A binder at this site had to reconcile two kinds of chemistry: nonpolar side chains, which favor burial, lay among charged groups and exposed backbone, which need new partners once water is displaced. The target was a stress-response A/B barrel domain-containing protein from Hypocreomycetidae, and the binder was a nanobody. All structures and binding effects here were model predictions, and experiments might show otherwise.

Target sequence: MPYFTIVVPTISEENKDRFLEAWPTLKEELKSQPGVAGVSAGPVVAENGAAATEFKFVQCIAFKTEEDFETFQASAWAKERKERYNERVGGEPTSGRFEVSQFPEGASHKAFTQFSSIVIEDKSKHPEVRKAWMSLVDALGKETWGGVSVGDGPTVGLGLVGWDSLEEAQAAYQDPKAQAALAEYKSLGQHKNLMVQLQ

Starting nanobody: QVQLVESGGALVQPGGSLRLSCAASGFSVQNYNMRWYRQAPGKEREWVAGIDTIIQSTKYEDSVKGRFTISRDDARNTVYLQMNSLKPEDTAVYYCAKASGSGSRGPADYWGQGTQVTVSS

Modelled complex:
């Protein structure tokens, strides 16, 4: 089962440009670590349809298995990066772990990636949530991939959709069938929608 | 202006349950990392739980895992802490916090006034 980790480090406005300049090198280092199957990253450009007001940078790290994730976490490189982050920021970055059904290569080449998350407190509702998500994606005329969170607490369902432009997404969501499907999906739990410029 | 108001603290017996609320104003809870902290008498404030803005992941301090649940209600602009199987060691003032930085334990920008939870027979 493919395994997917999302990491969001704290980066101040003062350090934004320096971080972005250094990121290509850091990305290649991260891709070279044991267990890592892929890396995509980029800034959040919108949250729930509104333009993002703070710099947030999402790092997506793919692993073929949970054992590969554990191998990466145990590496000297990962431990050193975690320690240096803690010294600079005081704590750990925002992160989440997901089991995904597949890791689609095509979706990672779109200009924008929509991250749709929904908190599912009642596990018996997972099939209903999945069905509602698929109905929405069908109404949008798109393909999707994603999975469910691992760990303690409520389960988070994660769905991803690639878009060629923000205008394409806005137009697709104006379709009455998409609006109805979205309303049904949103009725099933606490949701959040992000638009990320992954590369 | 940013304001956080905690409520729901009470005296409960061991094994009992409480739900704490944190009503926010001046910002939308869905756009920021939200956290609960607690401070027992004579001790330093410690992080208890957090929920992030990006993927809605939740994280918990080890001693509360499986017993406490953080959640939010964007329509009411409120964050909750559901506390089950309460123990005397959970006795503390509980604080809600807004963080604009990442991480479950990083610095917080604003704090509420706190609400007292007492677990005693």
């Amino acid at each position: 089962m493919p395994y997917f980790t999302i990491v969001v480090p704290t980066i101040s406005e003062e350090n934004k440009d320096r971080f972005l300049e250094a990121w290509p090198t850091l990305k290649e280092e991260l891709k070279s670590q044991p267990g890592v199957a892929g890396v995509s990253a980029g800034p959040v450009v919108a949250e729930n349809g509104a333009a993002a007001t703070e710099f947030k940078f999402v790092q997506c790290i793919a692993f073929k298995t949970e054992e590969d994730f554990e191998t990466f976490q145990a590496s000297a490189w990962a431990k050193e990066r975690k320690e240096r982050y803690n010294e600079r920021v005081g704590g750990e970055p925002t992160s989440g772990r997901f089991e995904v059904s597949q890791f689609p290569e095509g979706a990672s080449h779109k200009a924008f990636t929509q991250f749709s998350s929904i908190v599912i407190e009642d596990k018996s509702k997972h099939p209903e949530v999945r069905k509602a998500w698929m109905s929405l994606v069908d109404a949008l005329g798109k393909e999707t991939w994603g999975g469910v969170s691992v760990g303690d607490g409520p389960t988070v369902g994660l769905g991803l959709v690639g878009w060629d432009s923000l205008e394409e997404a806005q137009a697709a969501y104006q379709d009455p069938k998409a609006q109805a499907a979205l309303a049904e999906y949103k009725s099933l739990g606490q949701h959040k929608n992000l638009m990320v410029q992954l590369q | 202006q940013v304001q956080l108001v905690e409520s729901g603290g009470a005296l409960v017996q061991p094994g009992g349950s409480l739900r704490l609320s944190c009503a926010a104003s001046g910002f939308s809870v869905q756009n920021y990392n939200m956290r609960w902290y607690r401070q027992a008498p004579g001790k330093e404030r410690e992080w208890v739980a957090g929920i992030d803005t990006i993927i809605q992941s939740t994280k918990y301090e080890d001693s509360v895992k499986g017993r406490f649940t953080i959640s939010r209600d964007d329509a009411r602009n409120t964050v909750y802490l559901q506390m089950n199987s309460l123990k005397p060691e959970d006795t503390a003032v509980y604080y809600c916090a807004k963080a604009s930085g990442s991480g479950s334990r990083g610095p917080a920008d604003y704090w509420g006034q706190g609400t007292q939870v007492t677990v005693s027979s």

Residues were numbered sequentially along each chain, without an antibody scheme. Each step was compared with the parent sequence, the best design up to that point, and substitutions were carried forward only where stated.

The first step, I54->W, changed a CDR2 residue that lay against target V8, K56 and L194. In terms of predicted binding, it made the nanobody far inferior to the parent sequence. No reliable binding pose emerged, perhaps because the indole was too large for the space.

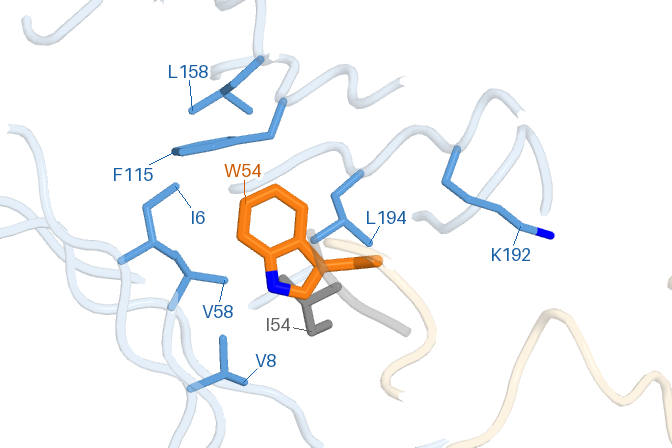
I54->W near target I6, V8 and L194, with the old side chain gray, the new one orange and target residues blue. The close-ups each come from a single predicted structure, whose polar contacts are dashed; a bond that most other predictions lack is treated as absent in the text.

P107->L replaced a CDR3 proline that only grazed target V89 and G90. As I read the prediction, it was a loss for binding. The variant could not be placed with confidence, suggesting that proline mattered more for loop shape than for contact.

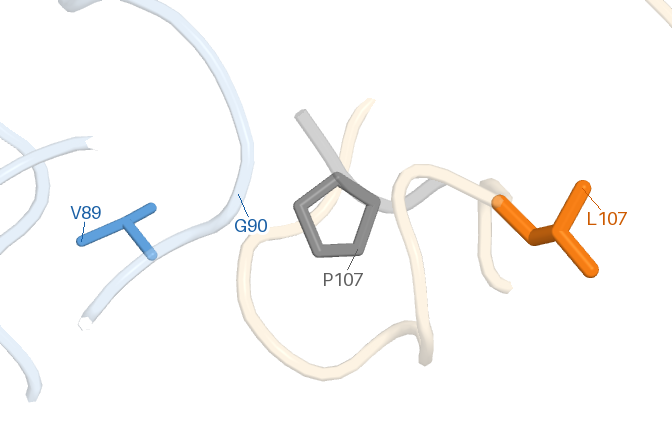
P107->L overlaid on the parent pose, with target V89 and G90.

N31->F altered a CDR1 residue whose backbone hydrogen-bonded to target K56. It was expected to render the binder less potent than the parent sequence. The pose was uncertain, and a phenyl ring may have suited these charged surroundings poorly.

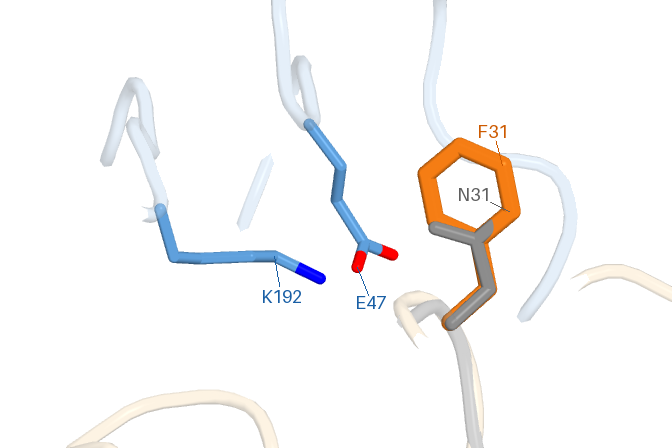
N31->F overlaid on the parent pose, with target E47 and K192.

I55->Y changed a CDR2 side chain resting on target I6, S95, G96 and F98. For computed binding, the variant was far inferior. It found no convincing pose, possibly because tyrosine's bulk and hydroxyl did not fit this largely nonpolar patch.

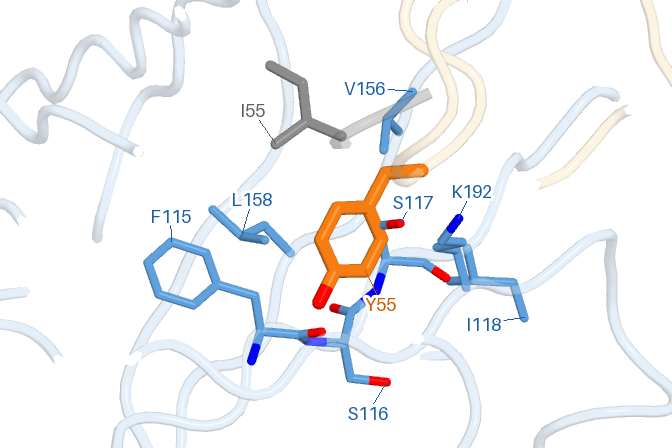
I55->Y overlaid on the parent pose, with target F115, S117 and L158.

Q30->S shortened a CDR1 residue that hydrogen-bonded to target N48 and, through its backbone, to target K192. I read this as a predicted gain, and it entered the parent sequence. Serine kept only the backbone bond. Binder R72 came near the like-charged target K192, and a bond to target T94 passed from binder G103 to S102. These contacts did not explain the gain.

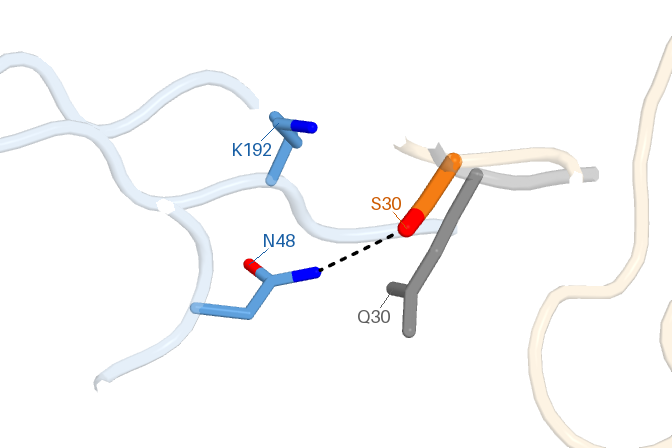
Q30->S with target N48 and K192.

Q56->T replaced a CDR2 glutamine that hydrogen-bonded to target S117 and Q190 and touched V119 and K192. It left modelled potency about equal. Threonine contacted target S117, I118, H191 and K192 in a shifted pose. New contacts from binder I55 and T58 may have offset lost bonds to target S95 and D152.

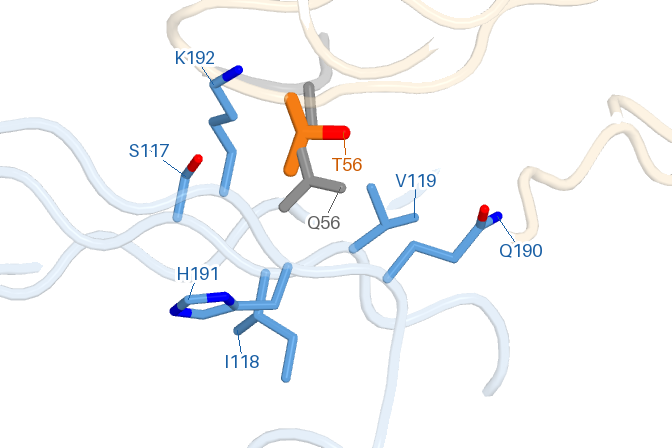
Q56->T with target S117, Q190, H191 and K192.

P107->D put an acid in place of the proline, which now rested on target V89. In predicted binding, it was far inferior to the parent sequence. No dependable pose remained. Losing the ring may have loosened CDR3, with a charge beside valine adding to the cost.

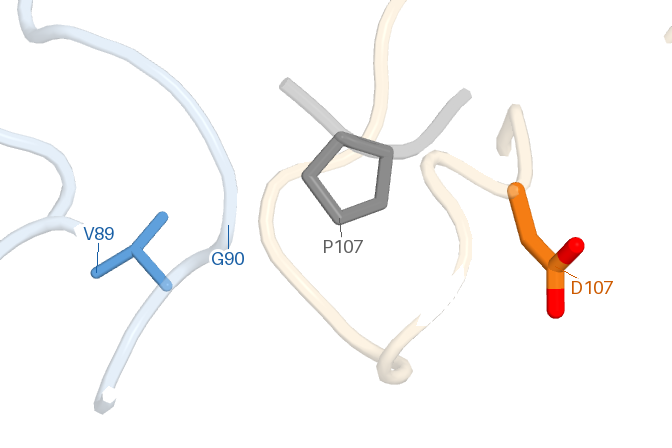
P107->D overlaid on the parent pose, with target V89 and G90.

Y32->R exchanged a CDR1 tyrosine that leaned on target E54 and hydrogen-bonded to it. To my eye, it was essentially a non-event for predicted binding. Arginine formed a salt bridge with that glutamate, while binder N31 and T53 each lost a hydrogen bond and I55 and S102 gained contacts, apparently an even trade.

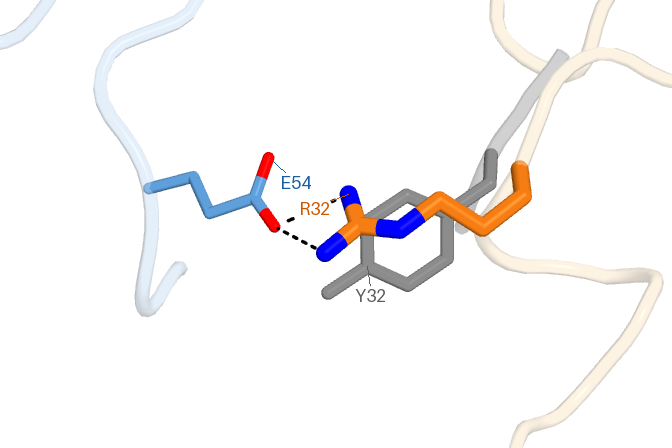
Y32->R with target E54.

T53->G removed a CDR2 side chain where both it and the backbone hydrogen-bonded to target K192. The binder was predicted to become more potent, and the substitution was kept. The backbone bond survived. Binder T58 gained a bond to target D152 and I55 shifted toward target T94 and S95, while N31 and I54 lost contacts. Glycine may have let the loop settle with less strain.

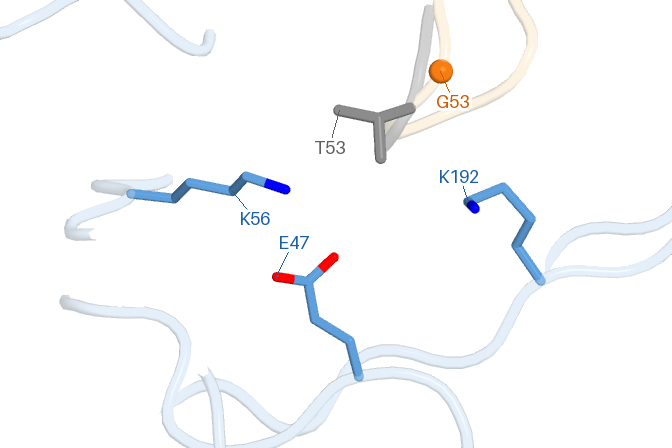
T53->G with target E47, K56 and K192.

S100->L enlarged a CDR3 residue with no consistent target contact. In terms of modelled binding, it made the nanobody far inferior. The pose became uncertain, so contacts offered no explanation, though leucine may have disturbed the loop's fold.

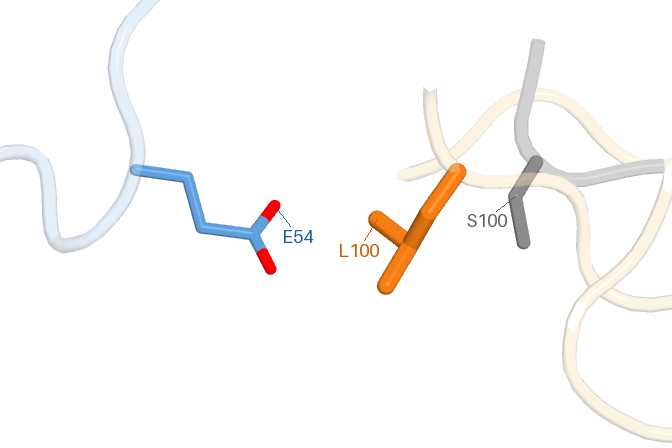
S100->L with target E54.

I54->T introduced a hydroxyl where isoleucine now touched only target V8. The way I saw it, this was a large predicted loss. No trustworthy pose was found, and threonine was probably too short and polar for this spot.

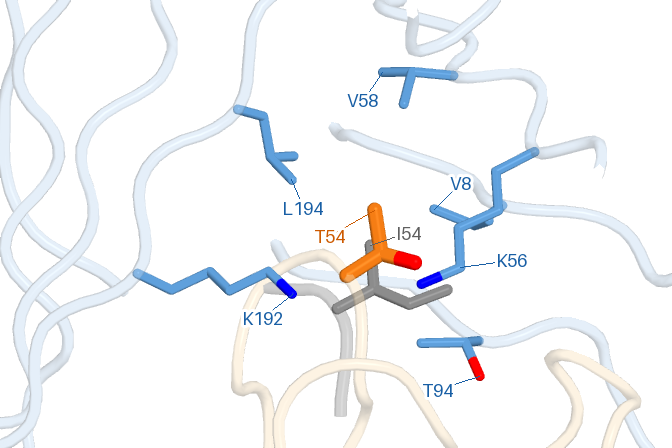
I54->T with target V8, K56 and L194.

S57->L replaced a CDR2 serine that hydrogen-bonded to the backbone of target S95. It rendered the binder more potent in the prediction and joined the parent sequence. Leucine lay across target G96, F98 and V156, and binder N31 gained contacts as I55 and T58 lost some. Burying nonpolar surface probably outweighed the lost hydrogen bonds.

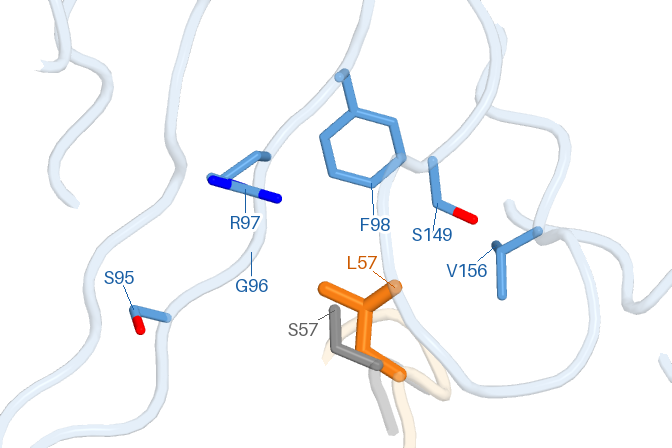
S57->L with target S95, G96, F98 and V156.

I54->F put a ring where isoleucine again met target V8, K56 and L194. Its computed binding was inferior to that of the parent sequence. Phenylalanine reached target I6, V8, V44, V58, F115 and L194, but this wider contact may have come at the price of crowding.

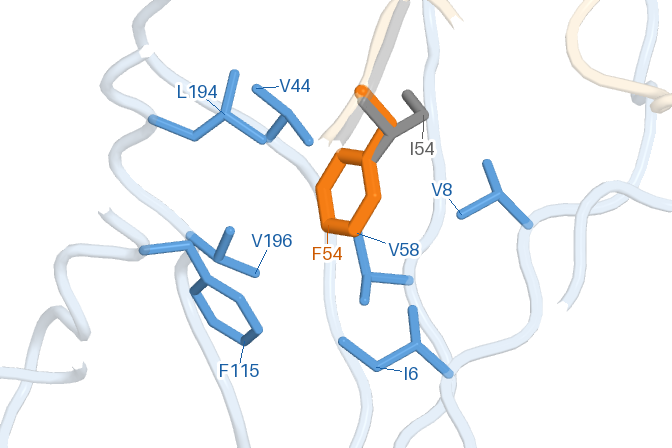
I54->F with target I6, V8, V44, V58, F115 and L194.

G103->Q added a side chain to a CDR3 residue whose backbone hydrogen-bonded to target T10. I took the prediction as roughly neutral for binding. Glutamine kept that bond and added others to the backbone of target V89 and G90, which perhaps only repaid the cost of shedding water.

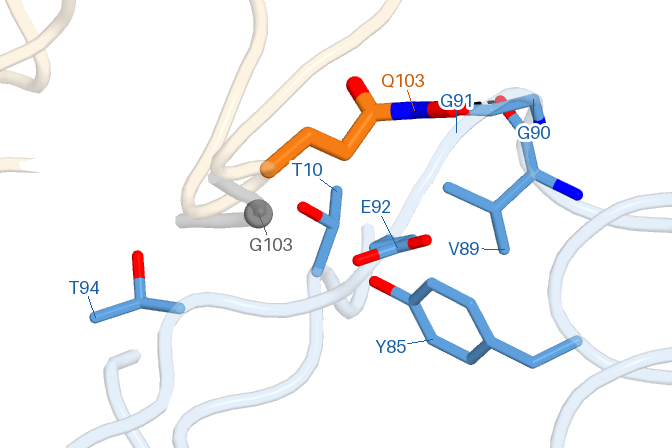
G103->Q with target T10, V89 and G90.

G101->L changed a CDR3 glycine that just brushed target T10. It was expected to leave the binder less potent. Leucine touched target K56 and its backbone bonded to T10, but binder S104 lost its hydrogen bonds to target E92. The added bulk may have displaced the loop.

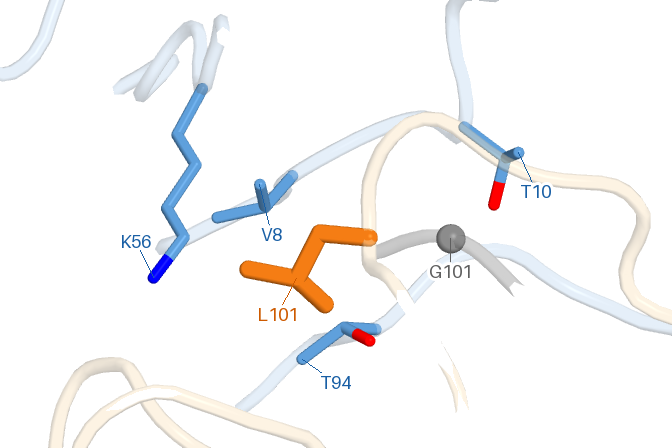
G101->L with target T10 and K56.

I54->V trimmed a carbon from the side chain contacting target V8, K56 and L194. In predicted binding, it made the nanobody inferior to the parent sequence. Valine reached only V8, and binder N33 and S104 lost bonds to target T94. The smaller residue probably underfilled the space.

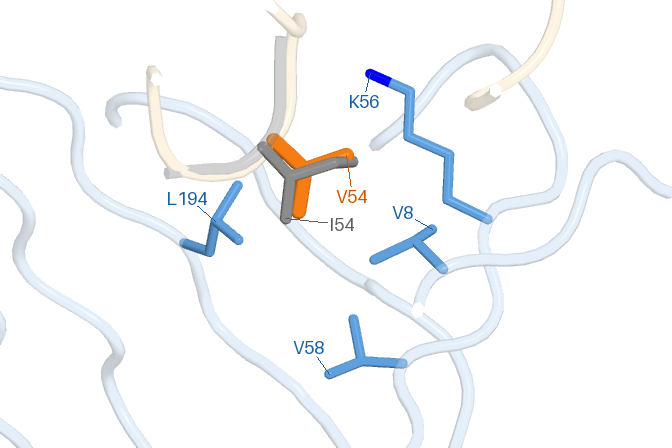
I54->V with target V8, K56 and L194.

The best design overall carried Q30->S + T53->G + S57->L and was predicted to bind far better than the starting nanobody.

Final nanobody: QVQLVESGGALVQPGGSLRLSCAASGFSVSNYNMRWYRQAPGKEREWVAGIDGIIQLTKYEDSVKGRFTISRDDARNTVYLQMNSLKPEDTAVYYCAKASGSGSRGPADYWGQGTQVTVSS

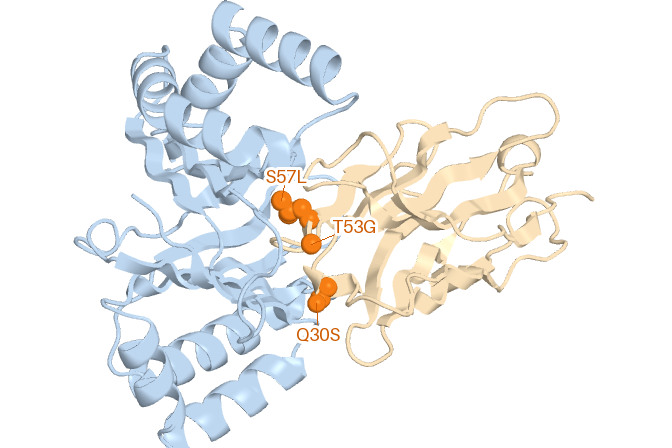
The final complex, with the target pale blue, the binder pale orange and side chains differing from the start as orange spheres.

The predictions favored an aliphatic core in CDR2: I54 against target V8 and L194, I55 against target I6 and F98, and L57 against target F98 and V156. Isoleucine beat larger, smaller and more polar residues at binder position 54. Small residues were preferred at binder positions 30 and 53, where the backbone held target K192. Around this core, binder Y32 hydrogen-bonded to target E54, Q56 to target S117 and Q190, and S102 through R105 to target T10 and E92 through T94.

A salt bridge from binder position 32 or extra hydrogen bonds from position 103 brought no clear predicted benefit. The binder changes to avoid were the aromatic rings tried at 31, 54 and 55, leucine at 100 or 101, and loss of P107, the last three positions probably helping to shape CDR3 despite little contact with the target.